# Fitting an antibody to polyhydroxyalkanoic acid synthase

On the polyhydroxyalkanoic acid synthase of *Dyella monticola*, a helical stretch rich in leucine and methionine lies near charged side chains and the amino terminus. A binder here faces the problem of covering oily surface without stranding polar groups away from water.

The target sequence is: MPSIDIRRPHQLSSAEAHAVIDKVAARMREKFDVQTQWQNEALTFQRPGINGKIAINSDEIHVSAQLGMLLSPLKSMIEQEIRRKLDEHFG

The starting antibody Fv is: VH: EVKLLESGPGLVAPSESLSITCTISGFSLSYLVVSWIRQPPGKGLEWLGVIFLIEIKLFNSLFKSRLSITRDNSKSQVFLEMDSLQTDDTAMYYCAKEEEEVYFQYWGQGTSVTVSS VL: EIVMTQSPKFMSTSIGDRVNITCKATQNIEDYLTWYQQKPGQSPQALIFLASKRFTGVPARFTGSGSGTDFTLTINNVKSEDLADYFCLQHYGDTYTFGSGTKLEIK

Computed backbone of the complex, before any changes:
Amino acid sequence: MPSIDIRRPHQLSSAEAHAVIDKVAARMREKFDVQTQWQNEALTFQRPGINGKIAINSDEIHVSAQLGMLLSPLKSMIEQEIRRKLDEHFG
Amino acid sequence: EVKLLESGPGLVAPSESLSITCTISGFSLSYLVVSWIRQPPGKGLEWLGVIFLIEIKLFNSLFKSRLSITRDNSKSQVFLEMDSLQTDDTAMYYCAKEEEEVYFQYWGQGTSVTVSS
Amino acid sequence: EIVMTQSPKFMSTSIGDRVNITCKATQNIEDYLTWYQQKPGQSPQALIFLASKRFTGVPARFTGSGSGTDFTLTINNVKSEDLADYFCLQHYGDTYTFGSGTKLEIK
């Protein structure tokens, strides 16, 4: 199964990291038609063929996702979009 | 039972545009991922592009500037538009449905397009 | 872009023979390769997926092997109905590339 694993160091407060992840989530909903849901310090994003989360750890943001074969061709596009939005806000 | 059927113009003049409709039946539209593939006479298969349910599209870079792929979920139809046709665009045009583990398990019968003066 | 080099382009064989058709990828595509058969006047039909798994209804005389960059479709005990063109497809990542095809003729 294709997978995504992105780790991004950060020095933001929890509130700041939450705000950035909300912007990433909005983009993911808009472009990839996923549903998103906060569960404490992790945001899940999922639809048929995509199942992932964005976790706030003390010193990094960890994005992990599993793709079904139907949406596996989107792996690079999803990775690039997440990295781009993270780069905009985490430097 | 899943069925795909292409419908196109048959004959197109050089420099004109091509429009082909793929009508799909026998499955749920919530998982509709459809590719367009063509086969010039006596030659191999060329993948043109794919449309995903979430309106994301990928195109073969050789054709990207000339292609548009759209869908109408209410009619269970996917559309291929190609601009600026030349004689080497003469081919059989297929739509094919992707499945979770099997790429292009279901193919239409194809529609023949001839580009000629 | 991943290029698939398929060989041979043409093959003439006899009923009962064993035939090998190869596809080579320009980079590692793991096992993300599908083999298709296209009989004259028909749409392509899938034979083998994930390099080695037969589709339901495909005779056991069709086998696929390989991983990474080198892949082989083997047809054992060739029958007259095997007259067709054969194609591989790589579907690794976000690109799709067909091999150029092999025309199998029966003597």
């Amino acid at each position: 199964m294709p997978s995504i694993d992105i780790r991004r160091p950060h020095q933001l407060s929890s509130a700041e990291a939450h705000a950035v992840i909300d912007k990433v989530a909005a983009r993911m909903r808009e472009k990839f038609d996923v549903q998103t849901q906060w569960q404490n310090e992790a945001l899940t994003f999922q639809r048929p063929g995509i199942n992932g989360k964005i976790a706030i750890n003390s010193d990094e943001i960890h994005v992990s996702a599993q793709l079904g074969m139907l949406l596996s061709p989107l792996k690079s596009m999803i990775e690039q979009e997440i990295r781009r939005k993270l780069d905009e806000h985490f430097g | 039972e899943v069925k795909l059927l292409e419908s196109g113009p048959g004959l197109v003049a050089p420099s004109e545009s091509l429009s082909i409709t793929c009508t799909i039946s026998g499955f749920s539209l919530s998982y509709l991922v459809v590719s367009w593939i063509r086969q010039p006479p006596g030659k191999g298969l060329e993948w043109l592009g794919v449309i995903f349910l979430i309106e994301i599209k990928l195109f073969n870079s050789l054709f990207k500037s000339r292609l548009s792929i759209t869908r109408d979920n209410s009619k269970s139809q996917v559309f291929l538009e190609m601009d600026s046709l030349q004689t080497d665009d003469t081919a059989m045009y297929y739509c094919a449905k992707e499945e979770e583990e099997v790429y292009f398990q279901y193919w239409g019968q194809g529609t023949s397009v001839t580009v000629s003066s | 872009e991943i290029v698939m080099t398929q060989s041979p382009k043409f093959m003439s064989t006899s009923i009962g023979d064993r035939v090998n058709i190869t596809c080579k990828a320009t980079q590692n595509i793991e096992d993300y390769l599908t083999w298709y058969q296209q009989k004259p006047g028909q749409s392509p039909q899938a034979l083998i997926f994930l390099a080695s798994k037969r589709f339901t209804g495909v005779p056991a005389r069709f086998t696929g092997s390989g991983s990474g960059t080198d892949f082989t479709l083997t047809i054992n005990n060739v029958k007259s109905e095997d007259l067709a063109d054969y194609f591989c497809l790589q579907h690794y990542g976000d690109t799709y590339t067909f091999g150029s095809g092999t025309k199998l003729e029966i003597k």

Numbering runs sequentially along each chain, not by an antibody convention. All structures and outcomes are computed predictions, untested by experiment. Each candidate is compared with the parent sequence, the best design up to that point.

## 1. Light-chain Asp94Ser

With light-chain Asp94Ser, predicted binding drops. The swap removes a charge from CDR-L3, but neither design has a reliable placement on the target, so contacts cannot explain the loss.

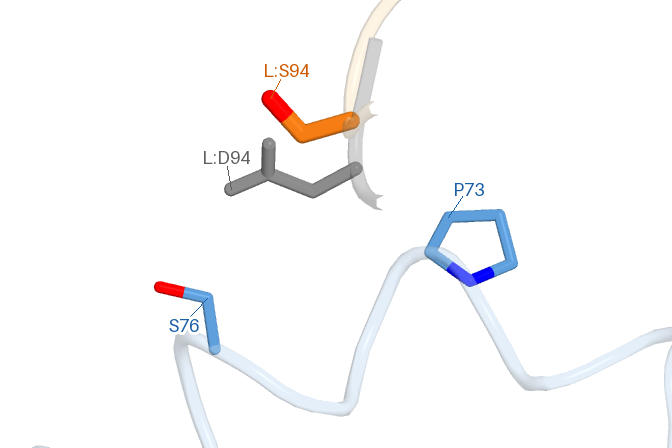
Light-chain Asp94Ser, with the old side chain gray, the new one orange, and target Pro73 and Ser76 blue. In every panel, a dashed line is a polar contact in that particular model; the discussion ignores those that don't recur across predictions.

## 2. Heavy-chain Phe52Tyr

Heavy-chain Phe52Tyr yields a binder expected to grip less firmly than the parent sequence. CDR-H2 gains a hydroxyl, but the binding geometry remains too uncertain to interpret. The starting design stays.

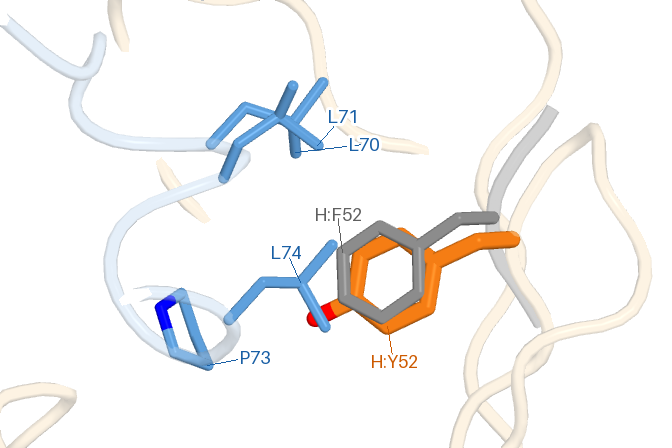
Heavy-chain Phe52Tyr with target Leu70, Leu71, Pro73 and Leu74.

## 3. Heavy-chain Leu53Phe

Introduced into CDR-H2, heavy-chain Leu53Phe improves predicted affinity. A credible binding geometry emerges, with the new ring against target Arg47. An aromatic face plausibly offers arginine a broader resting surface than branched leucine does. The swap is kept.

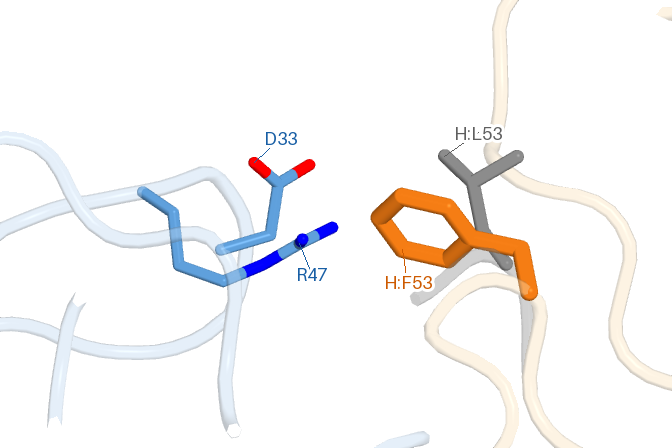
Heavy-chain Leu53Phe with target Asp33 and Arg47.

## 4. Light-chain Tyr32Ile + Gly93Ser

Given light-chain Tyr32Ile + Gly93Ser, modelled binding rises sharply. In CDR-L1, Tyr32 hydrogen-bonds to the backbone of target Met1 and lies against target Met69; isoleucine instead meets target Pro2. Light-chain Glu30 now rests on Met1 and bonds to its backbone, while light-chain Tyr92 reaches Pro2. Position 93 only grazes target Pro73, before and after.

The smaller residue at 32 may let its neighbours close around the target's amino terminus, although neither swap can be credited alone. Both are carried forward.

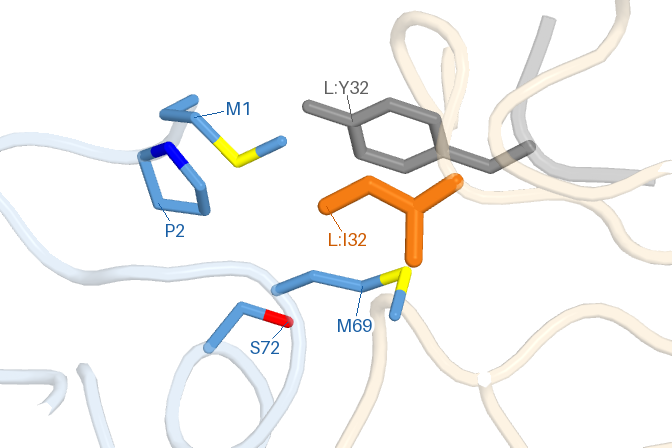
Light-chain Tyr32Ile with target Met1, Pro2, Met69 and Ser72.

## 5. Heavy-chain Phe52Tyr

In the new parent sequence, heavy-chain Phe52Tyr loosens the predicted grip. Phenylalanine sits among target Leu71, Pro73 and Leu74. Tyrosine gains a hydrogen bond to the backbone of target Leu70 but loses Pro73, and heavy-chain Glu100 parts from Leu70. The bond apparently fails to repay the lost packing.

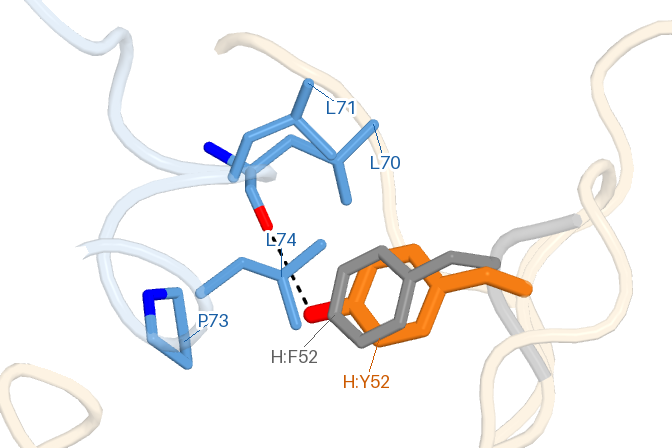
Heavy-chain Phe52Tyr with target Leu70, Leu71, Pro73 and Leu74.

## 6. Light-chain Glu30Tyr

Placed in CDR-L1, light-chain Glu30Tyr compromises computed affinity. Glutamate lies along target Met1 and hydrogen-bonds to its backbone, whereas tyrosine merely brushes it. The rigid ring probably cannot reproduce the fit of a flexible hydrogen-bond acceptor.

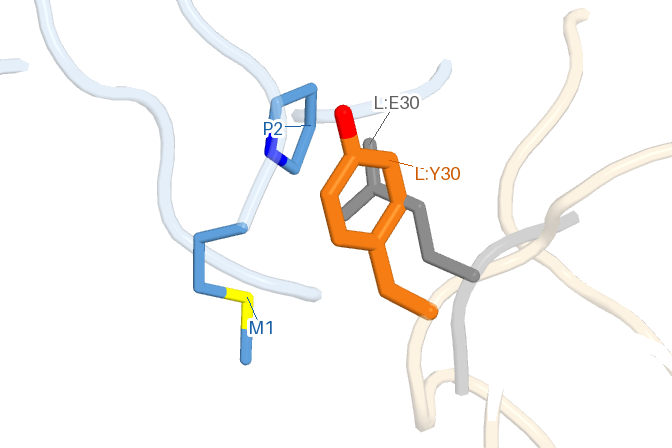
Light-chain Glu30Tyr with target Met1 and Pro2.

## 7. Heavy-chain Tyr31Asp + light-chain Ile32Tyr

With heavy-chain Tyr31Asp + light-chain Ile32Tyr, predicted binding falls. Aspartate gives up the CDR-H1 tyrosine's contact with target Pro48. The restored light-chain tyrosine bonds to the target Met1 backbone and touches target Met1, Pro2 and Met69, and heavy-chain Ile54 gains target Phe32. However, light-chain Glu30 and Tyr92 lose their hold on the terminus. This suggests that Tyr32 competes with its neighbours, though either swap could cause the decline.

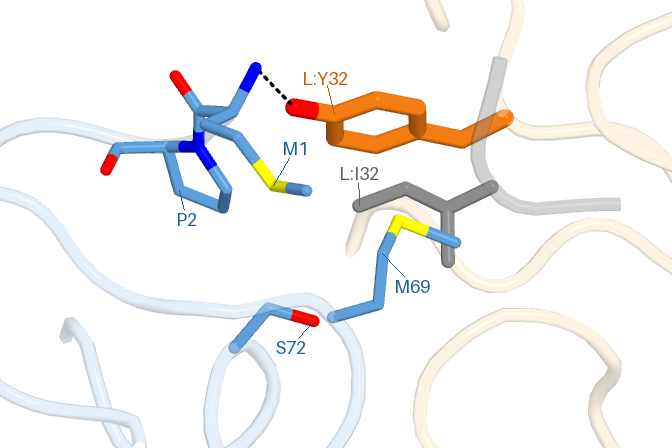
Light-chain Ile32Tyr with target Met1, Pro2, Met69 and Ser72.

## 8. Light-chain Tyr96Trp

Light-chain Tyr96Trp yields a candidate predicted to hold the target less firmly. Either ring at this CDR-L3 position meets target Pro73, but with tryptophan, light-chain Glu30 no longer nestles against target Met1. The extra bulk may shift the light chain without earning a new contact.

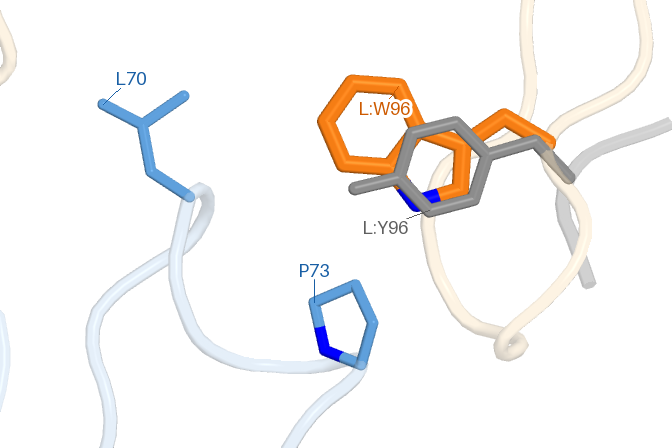
Light-chain Tyr96Trp with target Leu70 and Pro73.

## 9. Heavy-chain Phe53Asn

Heavy-chain Phe53Asn gives a lower expected affinity. Phenylalanine leans on target Arg47, while asparagine finds no lasting partner, presumably being too short and polar to replace the ring.

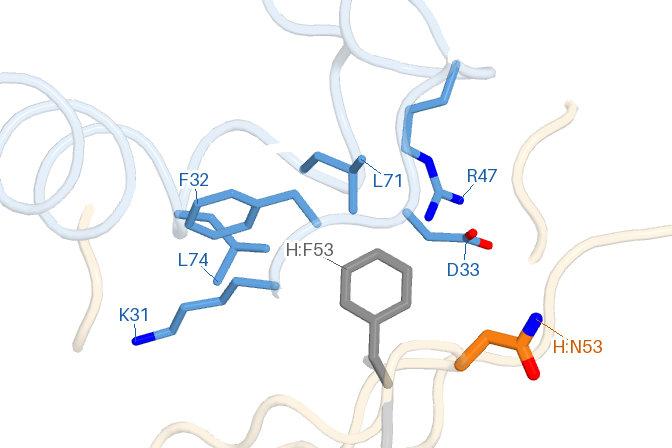
Heavy-chain Phe53Asn with target Phe32, Asp33, Arg47 and Leu71.

## 10. Heavy-chain Ile54Lys

Given heavy-chain Ile54Lys, computed binding rises. Isoleucine at this CDR-H2 position makes no consistent contact. Lysine hydrogen-bonds to the backbone of target Glu30 and lies against target Asp33. Its reach and positive charge seem suited to this acidic neighbourhood, although no salt bridge appears. The swap joins the parent sequence.

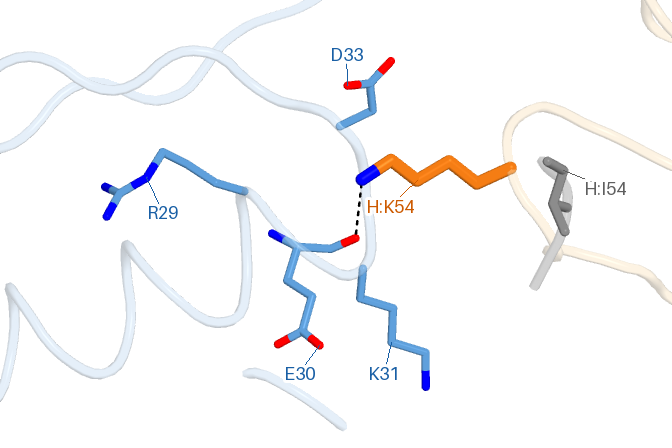
Heavy-chain Ile54Lys with target Arg29, Glu30, Lys31 and Asp33.

## 11. Heavy-chain Phe53Thr

Heavy-chain Phe53Thr yields a far weaker modelled grip. In the current parent sequence, phenylalanine spans target Phe32, Asp33, Arg47 and Leu71. Threonine retains Phe32 and Asp33 and bonds to the backbone of target Lys31, but releases Arg47 and Leu71.

Heavy-chain Lys54 and Leu58 and light-chain Tyr92 also lose packing, suggesting a wider shift. Heavy-chain Tyr31 gains target Pro48, and heavy-chain Glu55 forms a salt bridge with target Arg27 while approaching the like charge of target Glu30.

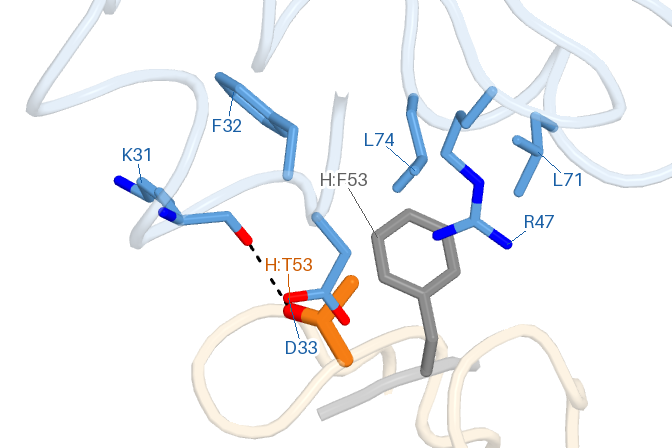
Heavy-chain Phe53Thr with target Lys31, Phe32, Asp33, Arg47 and Leu71.

## 12. Heavy-chain Phe52Tyr

Introduced alongside heavy-chain Lys54, heavy-chain Phe52Tyr severely compromises predicted affinity. The ring keeps target Leu71 and Leu74 but again loses Pro73, even as heavy-chain Tyr31 reaches target Pro48 and heavy-chain Glu100 bonds to the target Leu70 backbone. The hydroxyl appears to disturb a close nonpolar fit.

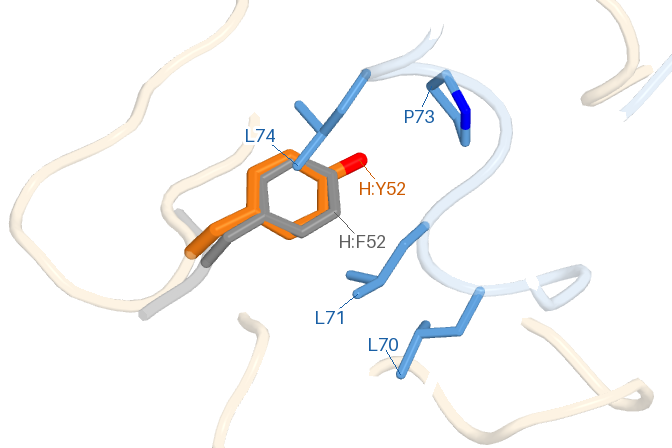
Heavy-chain Phe52Tyr with target Leu70, Leu71, Pro73 and Leu74.

## 13. Heavy-chain Phe53Met

With heavy-chain Phe53Met, predicted binding stays about level. Methionine preserves the contacts with target Phe32, Asp33, Arg47 and Leu71, and heavy-chain Ile56 adds target Lys31. Nonpolar reach therefore seems more important here than aromaticity. Without a clear gain, phenylalanine stays.

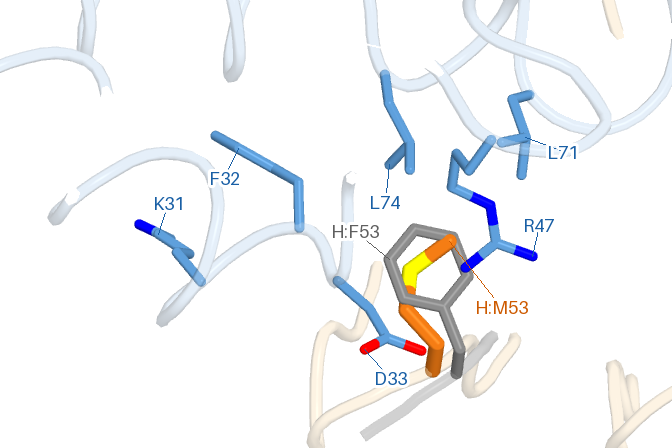
Heavy-chain Phe53Met with target Phe32, Asp33, Arg47 and Leu71.

## 14. Heavy-chain Gln105Glu + light-chain His91Gln

Heavy-chain Gln105Glu + light-chain His91Gln yields a binder expected to grip less firmly. Neither residue at 105, in CDR-H3, consistently touches the target. At 91, in CDR-L3, the backbone hydrogen bond to target Ser72 survives, but histidine's contact with target Met69 disappears. That loss is a plausible cause, though the added charge may also matter.

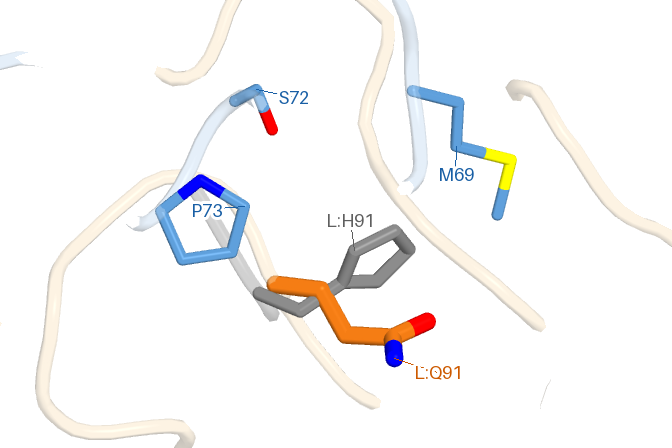
Light-chain His91Gln with target Met69, Ser72 and Pro73.

## 15. Light-chain His91Met

Introduced alone, light-chain His91Met greatly reduces computed affinity. Both the packing against target Met69 and the backbone bond to target Ser72 vanish, leaving a glancing contact with Ser72. The compact, polar histidine ring may help position the loop's backbone.

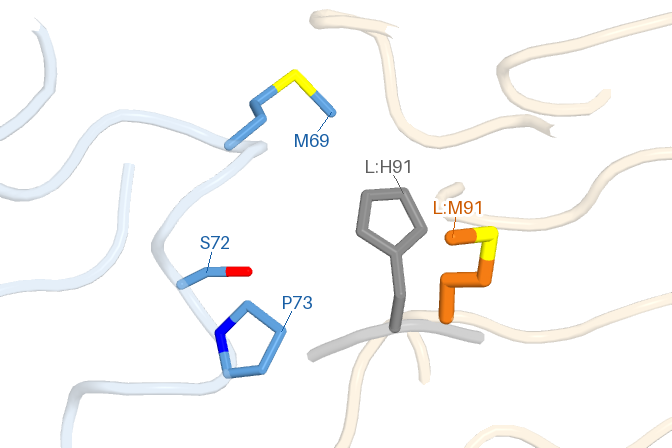
Light-chain His91Met with target Met69, Ser72 and Pro73.

## 16. Heavy-chain Leu58Ile

Given heavy-chain Leu58Ile, modelled binding drops steeply. This CDR-H2 leucine covers target Pro73 and Leu74; isoleucine reaches only Pro73. Light-chain Asp94 gains Pro73, but light-chain Glu30 loses its bond to target Met1, and light-chain His91 and Tyr92 leave target Met69 and Pro2, respectively. Moving a branch nearer the backbone seems enough to unsettle both antibody chains.

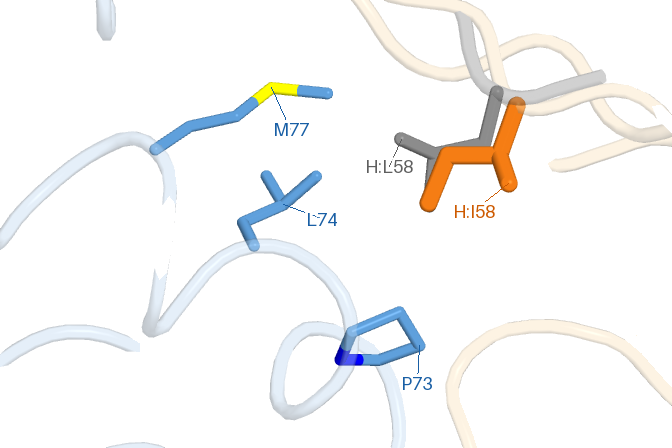
Heavy-chain Leu58Ile with target Pro73, Leu74 and Met77.

## 17. Heavy-chain Phe53Ser

Heavy-chain Phe53Ser yields a much looser predicted grip. Serine abandons all the ring's partners and only skims target Lys31, while heavy-chain Lys54 leaves target Asp33. Heavy-chain Tyr31 and Ile56 gain target Pro48 and Lys31, respectively, but apparently cannot compensate for the missing bulk.

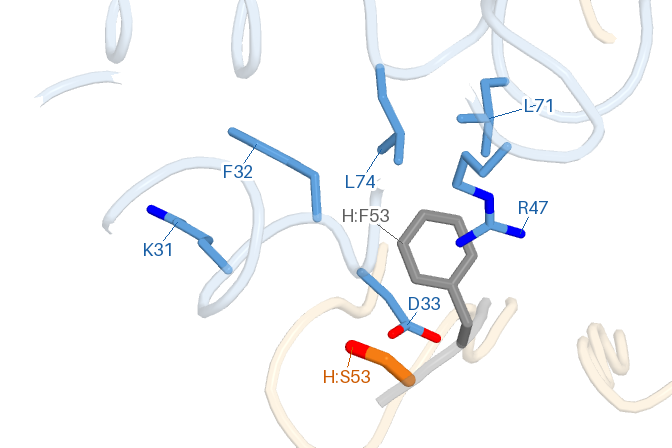
Heavy-chain Phe53Ser with target Lys31, Phe32, Asp33, Arg47 and Leu71.

## What the target asks of a binder

The best design is candidate 10, predicted to bind far better than the start, with moderate confidence in its interface. It carries heavy-chain Leu53Phe + Ile54Lys and light-chain Tyr32Ile + Gly93Ser.

Its sequence is: VH: EVKLLESGPGLVAPSESLSITCTISGFSLSYLVVSWIRQPPGKGLEWLGVIFFKEIKLFNSLFKSRLSITRDNSKSQVFLEMDSLQTDDTAMYYCAKEEEEVYFQYWGQGTSVTVSS VL: EIVMTQSPKFMSTSIGDRVNITCKATQNIEDILTWYQQKPGQSPQALIFLASKRFTGVPARFTGSGSGTDFTLTINNVKSEDLADYFCLQHYSDTYTFGSGTKLEIK

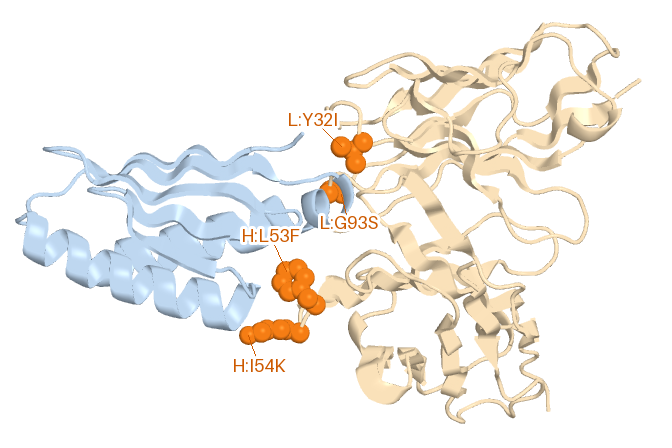
The final complex, with the target pale blue, the binder pale orange and side chains that differ from the start as orange spheres.

The predictions favor a closely fitted nonpolar CDR-H2. Heavy-chain Phe52 and Leu58 cover target Pro73 and Leu74, with heavy-chain Ile56 against target Phe32, Leu74 and Met77. Heavy-chain position 53 calls for a large nonpolar side chain, phenylalanine or methionine, that reaches target Arg47 and Leu71. Beside it, lysine at 54 supplies a long hydrogen-bond donor for the target's acidic edge.

On the light chain, they favor Glu30 at target Met1, Ile32 (tested with Ser93) and Tyr92 at target Pro2, His91 at target Met69 and Ser72, and Tyr96 at target Pro73.

They disfavor small polar residues at heavy-chain 53, a hydroxyl at 52 and isoleucine's branching at 58, along with tyrosine at light-chain 30, methionine at 91 and tryptophan at 96. In these models, a new hydrogen bond tends to help when it adds to the existing packing, and to disappoint when it comes at that packing's expense.